Mutating a nanobody against a bacterial HicB family protein

The target was a bacterial protein of the HicB family, known as the antitoxins of HicAB toxin–antitoxin systems. The binding site spanned a face of β-strands and the neighboring helices, with both hydrophobic and acidic side chains. All structures and outcomes here were computed, and none came from an assay.

Target sequence: MKFTALIRQEGKLFSSLCLELDVASTGATAEEAKSNLIEAIELYLEEATEEEVTTRYQPYSLVAPLEVKVG

Starting nanobody (VHH) sequence: QVQLVESGGGLVQAGGSLRLSCAASGFSIRFRELYWYRQAPGKEREWVAAIDMGGTRTEYADSVKGRFTISRDNAKNTVYLQMNSLKPEDTAVYYCYVFTIDGYWGQGTQVTVSA

In silico complex, binder last:
């Protein structure tokens, strides 16, 4: 299955968020934050009920680049 | 409807210990990573500790590593911060945070460490 991760540097810590499932993790590097998020998603899908997943799932989550004019 | 309520703060002498609690209501912490942050007067809010949803991976800021321990009790819907060997520099309002797309902060509990 494929999901979308939003990764941000927050000081010395990187955060990662699965936009479709609202599952989140962190890591010391962007790669670690991504790997920890994959583990968190797998645990969530393995242990959560179908009802929990259906309630939490957001099918239209998008990340898009924007170009804007400043000034 | 979603609330995080911290407790356990207070005044303590340097070298002492406190245990903070953060009780969640309106949602379950079971599938959430949980965090403690703190904010000293005149400073930016800073991250202190994190615990993953399984409770096996914990992370700490360098300034508290070895002195503070984050833990969770999913049955009580509560996250904890055990603070040992407290220093005056630990004086701050401590907040719990739940990392979600909306993000939830507690109202904070004051910790004051006197010399």
């Amino acid at each position: 299955m494929k999901f979308t991760a939003l990764i941000r540097q927050e000081g010395k810590l990187f955060s990662s968020l699965c936009l479709e499932l609202d599952v989140a993790s962190t890591g010391a590097t962007a790669e670690e934050a991504k790997s920890n998020l994959i583990e968190a998603i797998e645990l969530y899908l393995e242990e959560a009920t179908e009802e929990e997943v259906t309630t939490r799932y957001q099918p239209y989550s998008l990340v898009a680049p924007l170009e804007v004019k400043v000034g | 409807q979603v609330q995080l309520v911290e407790s356990g703060g207070g005044l303590v002498q340097a070298g002492g210990s406190l245990r903070l609690s953060c009780a969640a209501s309106g949602f379950s912490i079971r599938f959430r990573e949980l965090y403690w942050y703190r904010q000293a007067p005149g400073k930016e809010r800073e991250w202190v500790a994190a615990i993953d949803m399984g409770g096996t991976r914990t992370e700490y800021a360098d300034s508290v590593k070895g002195r503070f321990t984050i833990s969770r009790d999913n049955a009580k819907n509560t996250v904890y911060l055990q603070m040992n060997s407290l220093k005056p520099e630990d004086t701050a309002v401590y907040y719990c945070y739940v990392f979600t797309i909306d993000g939830y902060w507690g109202q904070g509990t004051q910790v004051t460490v006197s010399a």

Residues are numbered sequentially along each chain, without an antibody numbering scheme. Each round mutated the reference, the best binder so far, which at first was the starting nanobody.

Round 1. G54Y put a large aromatic ring in CDR2, where the glycine had only grazed target Leu43. Predicted binding was weaker, and the mutation was dropped. The complex could not be modelled with confidence; perhaps there was too little room for a ring so near the target helix.

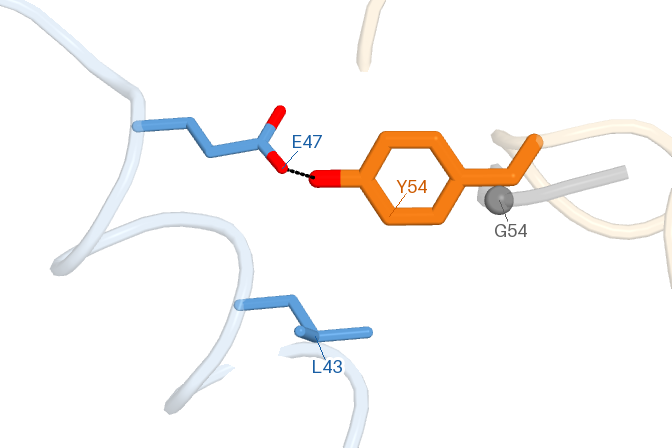
G54Y near target Leu43 and Glu47, with the old residue in gray, the new one in orange and the target's residues in blue. Each close-up shows one of several predicted models, with close polar atoms joined by dashes; a bond that most other predictions lack is treated as absent in the text.

Round 2. R32K/E33Q made conservative changes in CDR1. Binder Arg32 had formed a salt bridge with target Asp22 and a hydrogen bond to its backbone, while lying near the like-charged target Arg56. Binder Glu33 had rested against target Ala24 and Ser25, hydrogen-bonding to the serine. The pair ranked worse and was discarded. No reliable pose emerged, and the cost could not be assigned to either mutation.

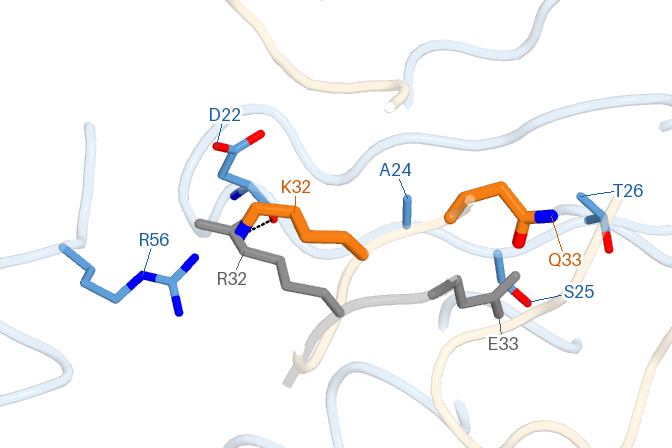
R32K/E33Q with target Asp22, Ala24, Ser25, Thr26 and Arg56.

Round 3. R57M replaced a CDR2 arginine that hydrogen-bonded to target Ser25 and lay against target Asn36. It was computed to be strongly unfavorable and was not kept. The binder's placement became uncertain. Methionine retains much of arginine's length but none of its side-chain hydrogen-bond donors, which this polar patch probably needed.

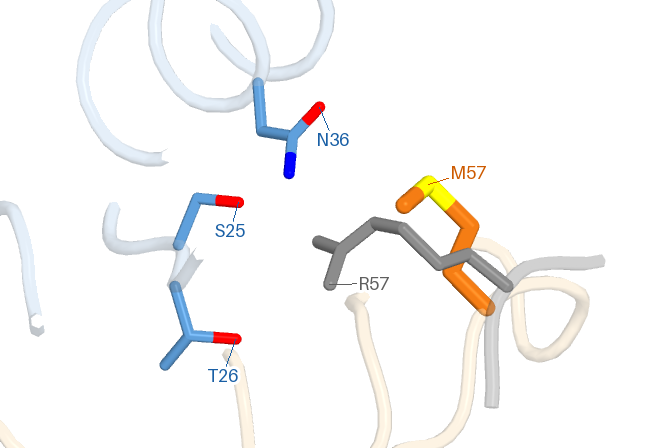
R57M beside target Ser25, Thr26 and Asn36.

Round 4. F31V/R32S shortened adjacent CDR1 side chains. Binder Phe31 had nestled against target Tyr44, Glu47 and Ala48, with a backbone hydrogen bond to Arg56, while binder Arg32 paired with target Asp22. The variant was a much poorer predicted binder and was set aside. It gave no trustworthy pose. Lost aromatic packing was a plausible cause, though this round could not separate the mutations.

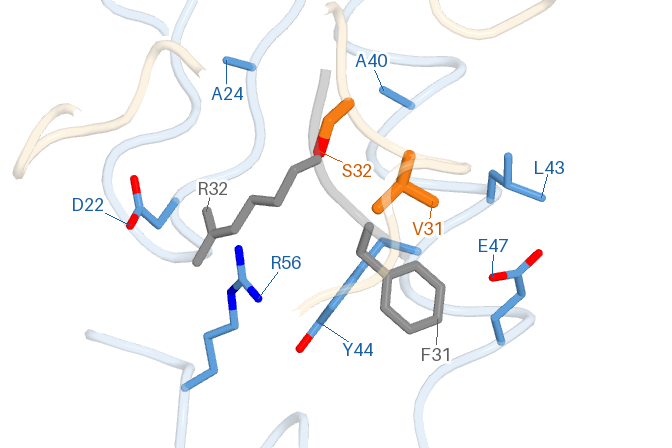
F31V/R32S with target residues including Asp22, Tyr44, Glu47 and Arg56.

Round 5. R57N put a short amide in place of the arginine that reached target Ser25 and Asn36. The mutation was predicted to be deleterious, so Arg57 stayed. With no dependable pose to inspect, one inference was that polarity alone was insufficient and that reach or shape also mattered.

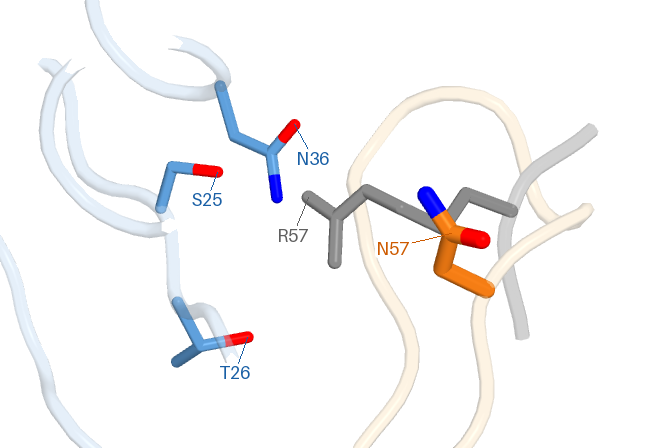
R57N near target Ser25, Thr26 and Asn36.

Round 6. E33G/F99L removed the glutamate side chain that met target Ala24 and Ser25, and shrank a CDR3 phenylalanine that covered target Ser15, Ser16 and Ala24. This combination ranked worse and was rejected. The pose was uncertain, and either mutation might have loosened the fit against the strands.

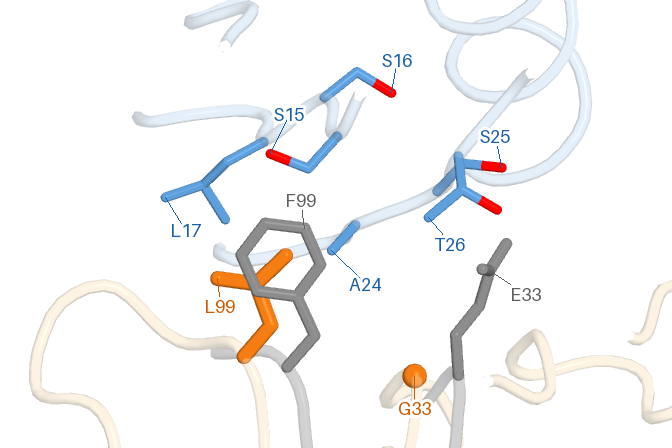
E33G/F99L over target Ser15, Ser16, Leu17, Ala24, Ser25 and Thr26.

Round 7. F99L alone replaced the ring lying over target Ser15, Ser16 and Ala24. It was predicted to be neutral, and the reference kept Phe99. The leucine retained only the contact with target Ala24, which binder Glu33 no longer touched. A smaller hydrophobic residue apparently sufficed, which pointed to E33G, alone or in combination, as the liability in round 6.

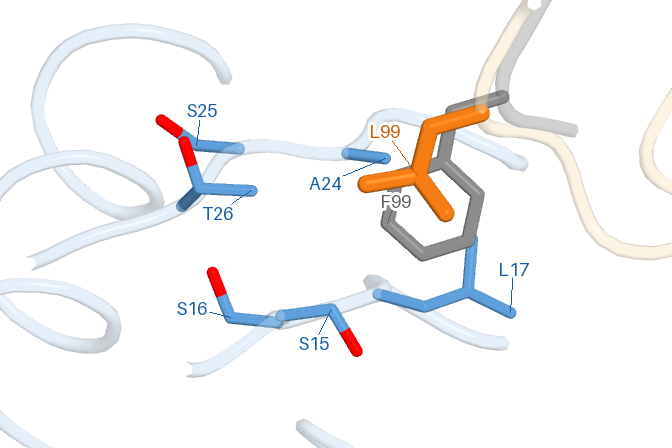
F99L with target residues including Ser15, Ser16, Leu17 and Ala24.

Round 8. R32E reversed the charge of the residue that bridged to target Asp22 and sat close to target Arg56. Predicted binding was stronger, and this became the reference. Binder Glu32 only brushed target Arg56, but the repulsion was gone, which may have outweighed the lost salt bridge. Binder Arg30 gained a salt bridge to target Glu52 and a hydrogen bond to the Glu47 backbone, and binder Tyr35 gained a hydrogen bond to target Thr26. Meanwhile binder Glu33 and Phe99 drew away from target Ala24, and binder Ile101 from target Leu17.

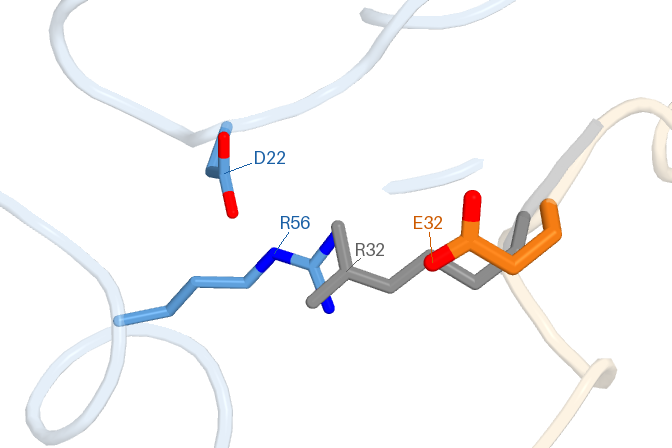
R32E with target Asp22 and Arg56.

Round 9. F31Y/E32D added a hydroxyl to the ring lying against target Tyr44, Glu47 and Ala48, and shortened the acid at the edge of target Arg56. The variant ranked far worse and was dropped. No pose could be assigned with confidence. The hydroxyl may have crowded the site, or aspartate may have fitted poorly, but neither was tested alone.

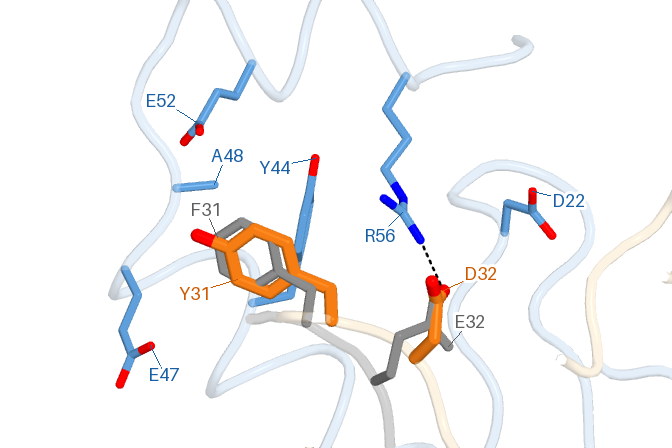
F31Y/E32D with target residues including Tyr44, Glu47, Ala48 and Arg56.

Round 10. M53L/G54L placed leucines side by side in CDR2. Binder Met53 had fitted against target Ala40, Leu43 and Tyr44, and binder Gly54 had skimmed target Leu43. Predicted binding was much weaker, and the reference stood. Binder Leu54 did settle against target Leu43, but binder Leu53 kept only slight contact with methionine's partners. The branched side chain may have fitted less well, or its enlarged neighbor may have held it away.

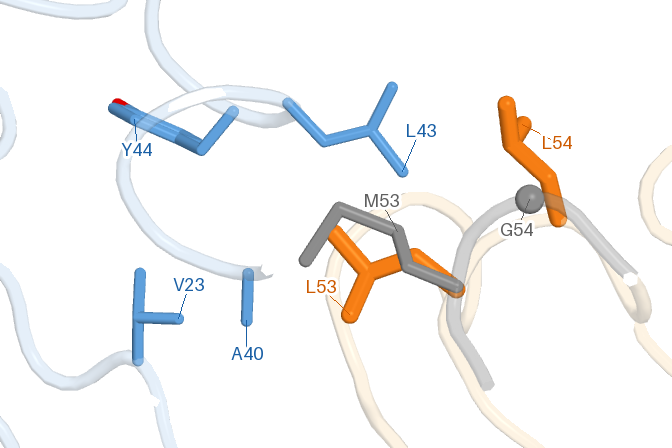
M53L/G54L beside target Val23, Ala40, Leu43 and Tyr44.

Round 11. E33R/D102T reversed the charge of the glutamate hydrogen-bonded to target Ser25 and replaced a CDR3 aspartate in marginal contact with target Arg8. The pair was computed to be highly unfavorable and was discarded. The model offered no credible pose. A long cation may have been a poor fit against the strand, although D102T could also have contributed.

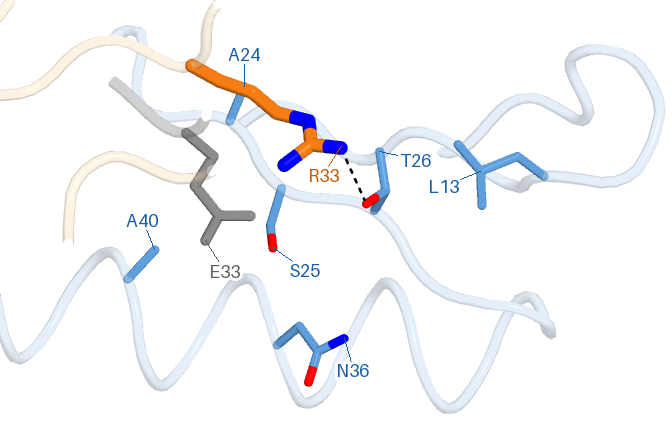
E33R with target residues including Ala24, Ser25, Thr26 and Asn36.

Round 12. Y35Q replaced the CDR1 tyrosine that leaned on target Thr26 and hydrogen-bonded to it. The result was a poorer predicted binder and was not retained. The glutamine scarcely reached the threonine. Binder Glu33 and Arg57 lost their hydrogen bonds to target Ser25, and binder Phe99 lost contact with target Glu10. New contacts, from Glu33 to target Ala24 and from Arg57 to target Asn36 and Glu39, apparently did not compensate.

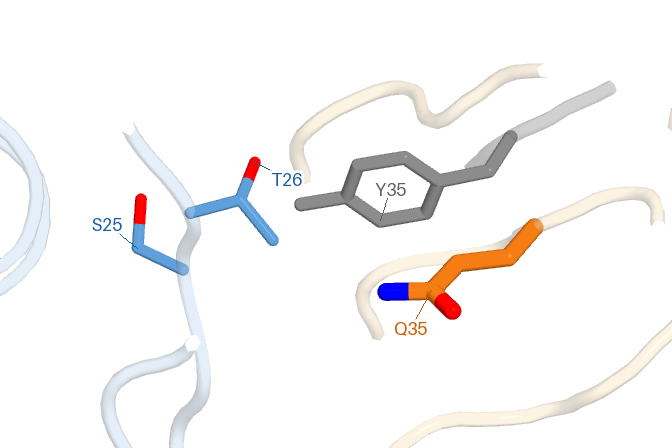
Y35Q next to target Ser25 and Thr26.

Round 13. Y35L/A50P exchanged the same tyrosine, the partner of target Thr26, for leucine, and put proline at a CDR2 position that had no lasting target contact. The pair was predicted to be beneficial and became the reference. Binder Leu35 only grazed target Leu13, whereas binder Pro50 sat against target Leu13 and Thr26, perhaps taking over the tyrosine's packing role. Binder Glu33 moved its hydrogen bond from target Ser25 to Thr26 and regained Ala24, and framework Tyr37 hydrogen-bonded to target Glu10. Binder Arg30 lost its bond to the target Glu47 backbone, and binder Met53 left target Tyr44. Neither mutation could be credited alone.

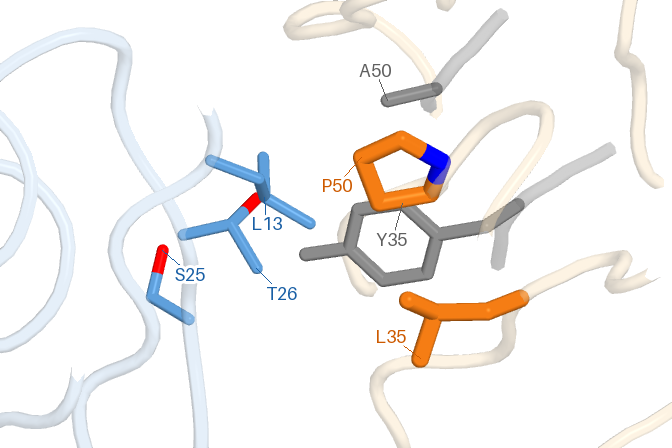
Y35L/A50P with target Leu13, Ser25 and Thr26.

Round 14. F31V, this time alone, removed the ring that lay against target Tyr44, Glu47 and Ala48. It ranked worse, so Phe31 stayed. The valine reached only Tyr44, suggesting that a larger side chain was needed to span this patch.

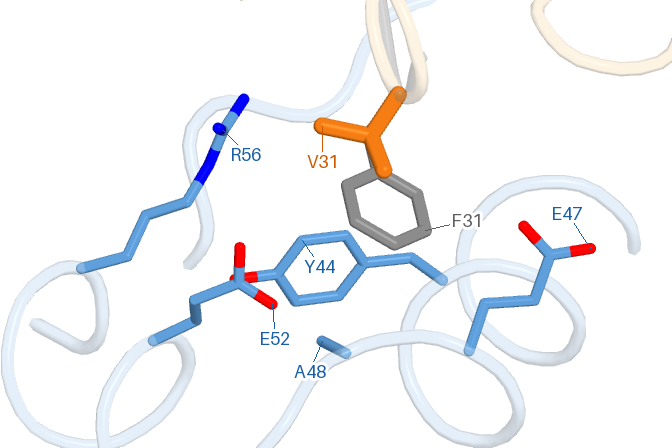
F31V with target residues including Tyr44, Glu47 and Ala48.

Round 15. L35I moved the branch point of a side chain in faint contact with target Leu13. Predicted binding was about the same, and the reference kept Leu35. The isoleucine brushed target Thr26 instead, and that threonine also gained packing from binder Glu33 and hydrogen bonds from binder Arg57. With Pro50 present, either aliphatic residue seemed adequate.

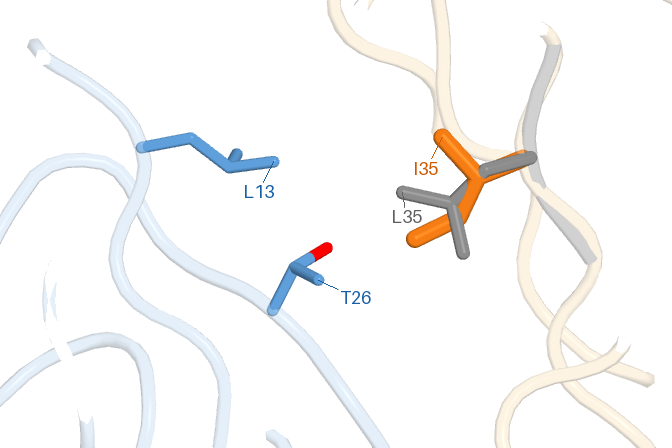
L35I near target Leu13 and Thr26.

Round 16. R57H replaced the arginine, which in the current reference lay against target Asn36, hydrogen-bonded to it and formed a salt bridge with target Glu39. The mutation was computed to be favorable and was carried forward. The histidine both hydrogen-bonded to and rested against Asn36 and Glu39, and binder Met53 recovered its contact with target Tyr44. The compact ring probably combined polar bonding and close packing in a way that made the salt bridge dispensable.

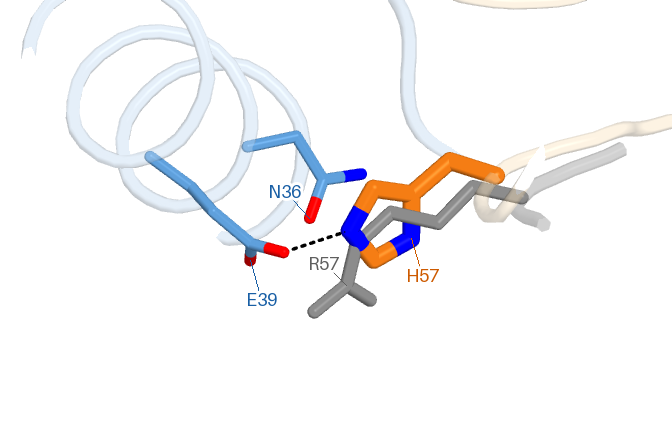
R57H beside target Asn36 and Glu39.

Round 17. L was tried at the same position in H57L, replacing the ring bonded to target Asn36 and Glu39 with an aliphatic side chain. Predicted binding was weaker, and His57 remained. The leucine made no persistent target contact. Binder Arg30 also lost its salt bridge to target Glu47, and binder Glu59 its contact with target Leu13. As with methionine earlier, the lack of hydrogen bonding was the likely problem.

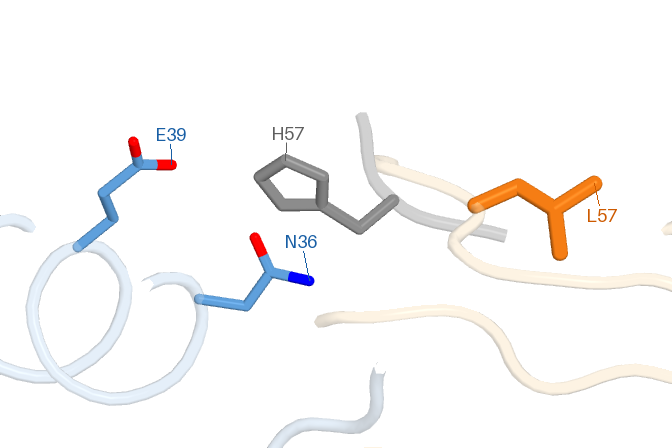
H57L beside target Asn36 and Glu39.

Round 18. D52L made a CDR2 aspartate hydrophobic; it had been only in glancing contact with target Ser25. The mutation was predicted to be strongly deleterious and was rejected. The leucine merely skimmed target Ser25, Thr26 and Asn36, while binder His57 lost its hold on Asn36 and its hydrogen bond to Glu39. The aspartate may have helped to position the histidine, or the leucine may have displaced it.

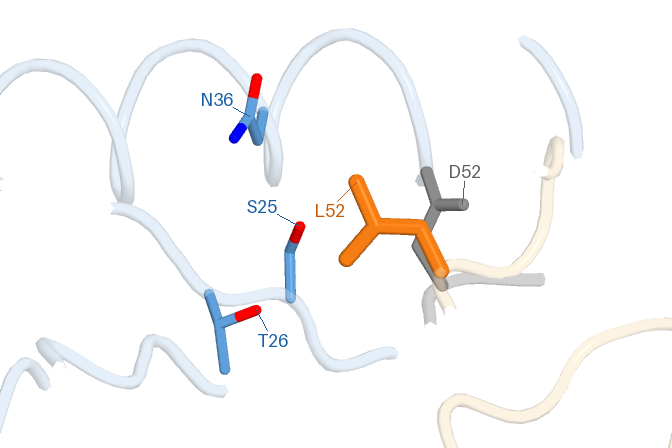
D52L near target Ser25, Thr26 and Asn36.

The best design was the reference from round 16, carrying R32E/Y35L/A50P/R57H. It was a far better predicted binder than the starting nanobody, and its interface was modelled with confidence.

Final sequence: QVQLVESGGGLVQAGGSLRLSCAASGFSIRFEELLWYRQAPGKEREWVAPIDMGGTHTEYADSVKGRFTISRDNAKNTVYLQMNSLKPEDTAVYYCYVFTIDGYWGQGTQVTVSA

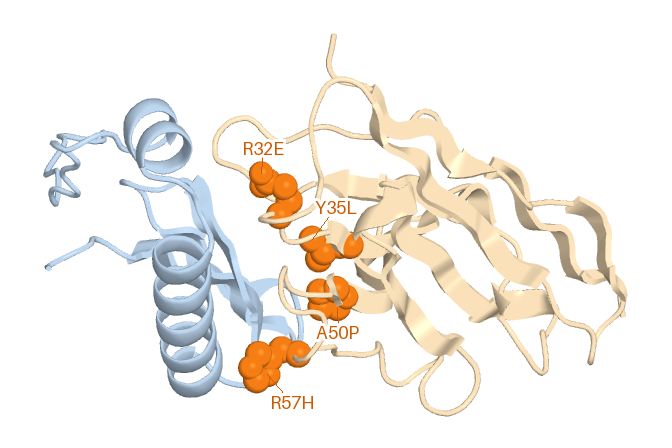
The whole final complex, with the target in pale blue, the binder in pale orange and the side chains that differ from the start as orange spheres.

On the target's helices, the predictions favored hydrophobic packing flanked by polar contacts. Binder Phe31 covered target Tyr44, Glu47 and Ala48, and binder Met53 met target Ala40, Leu43 and Tyr44. Histidine was the best residue tried at binder position 57, facing target Asn36 and Glu39. Charges were complementary in the final model, where binder Arg30 formed a salt bridge with target Glu47, and binder Glu32 with target Arg56.

Along the strands, the predictions favored keeping binder Glu33 against target Ala24, Ser25 and Thr26, and pairing Pro50, over target Leu13 and Thr26, with leucine or isoleucine at binder position 35. Binder Phe99 covered target Ser15, Ser16, Leu17 and Ala24, though leucine was tolerated there. Other contacts were never tested by mutation: binder Tyr37 and Trp47 with target Glu10, binder Asp62 with target Lys12, and binder Thr100 and Ile101 with target Asp22.

The predictions argued against a positive charge at binder position 32, valine at 31, glutamine at 35, leucine at 52, and nonpolar residues or asparagine at 57. Bulk at 54 and replacement of Glu33 also looked unfavorable, although Glu33 was only ever changed alongside another residue. Positions 52 and 54 hardly touched the target, yet the predictions favored leaving both as they were.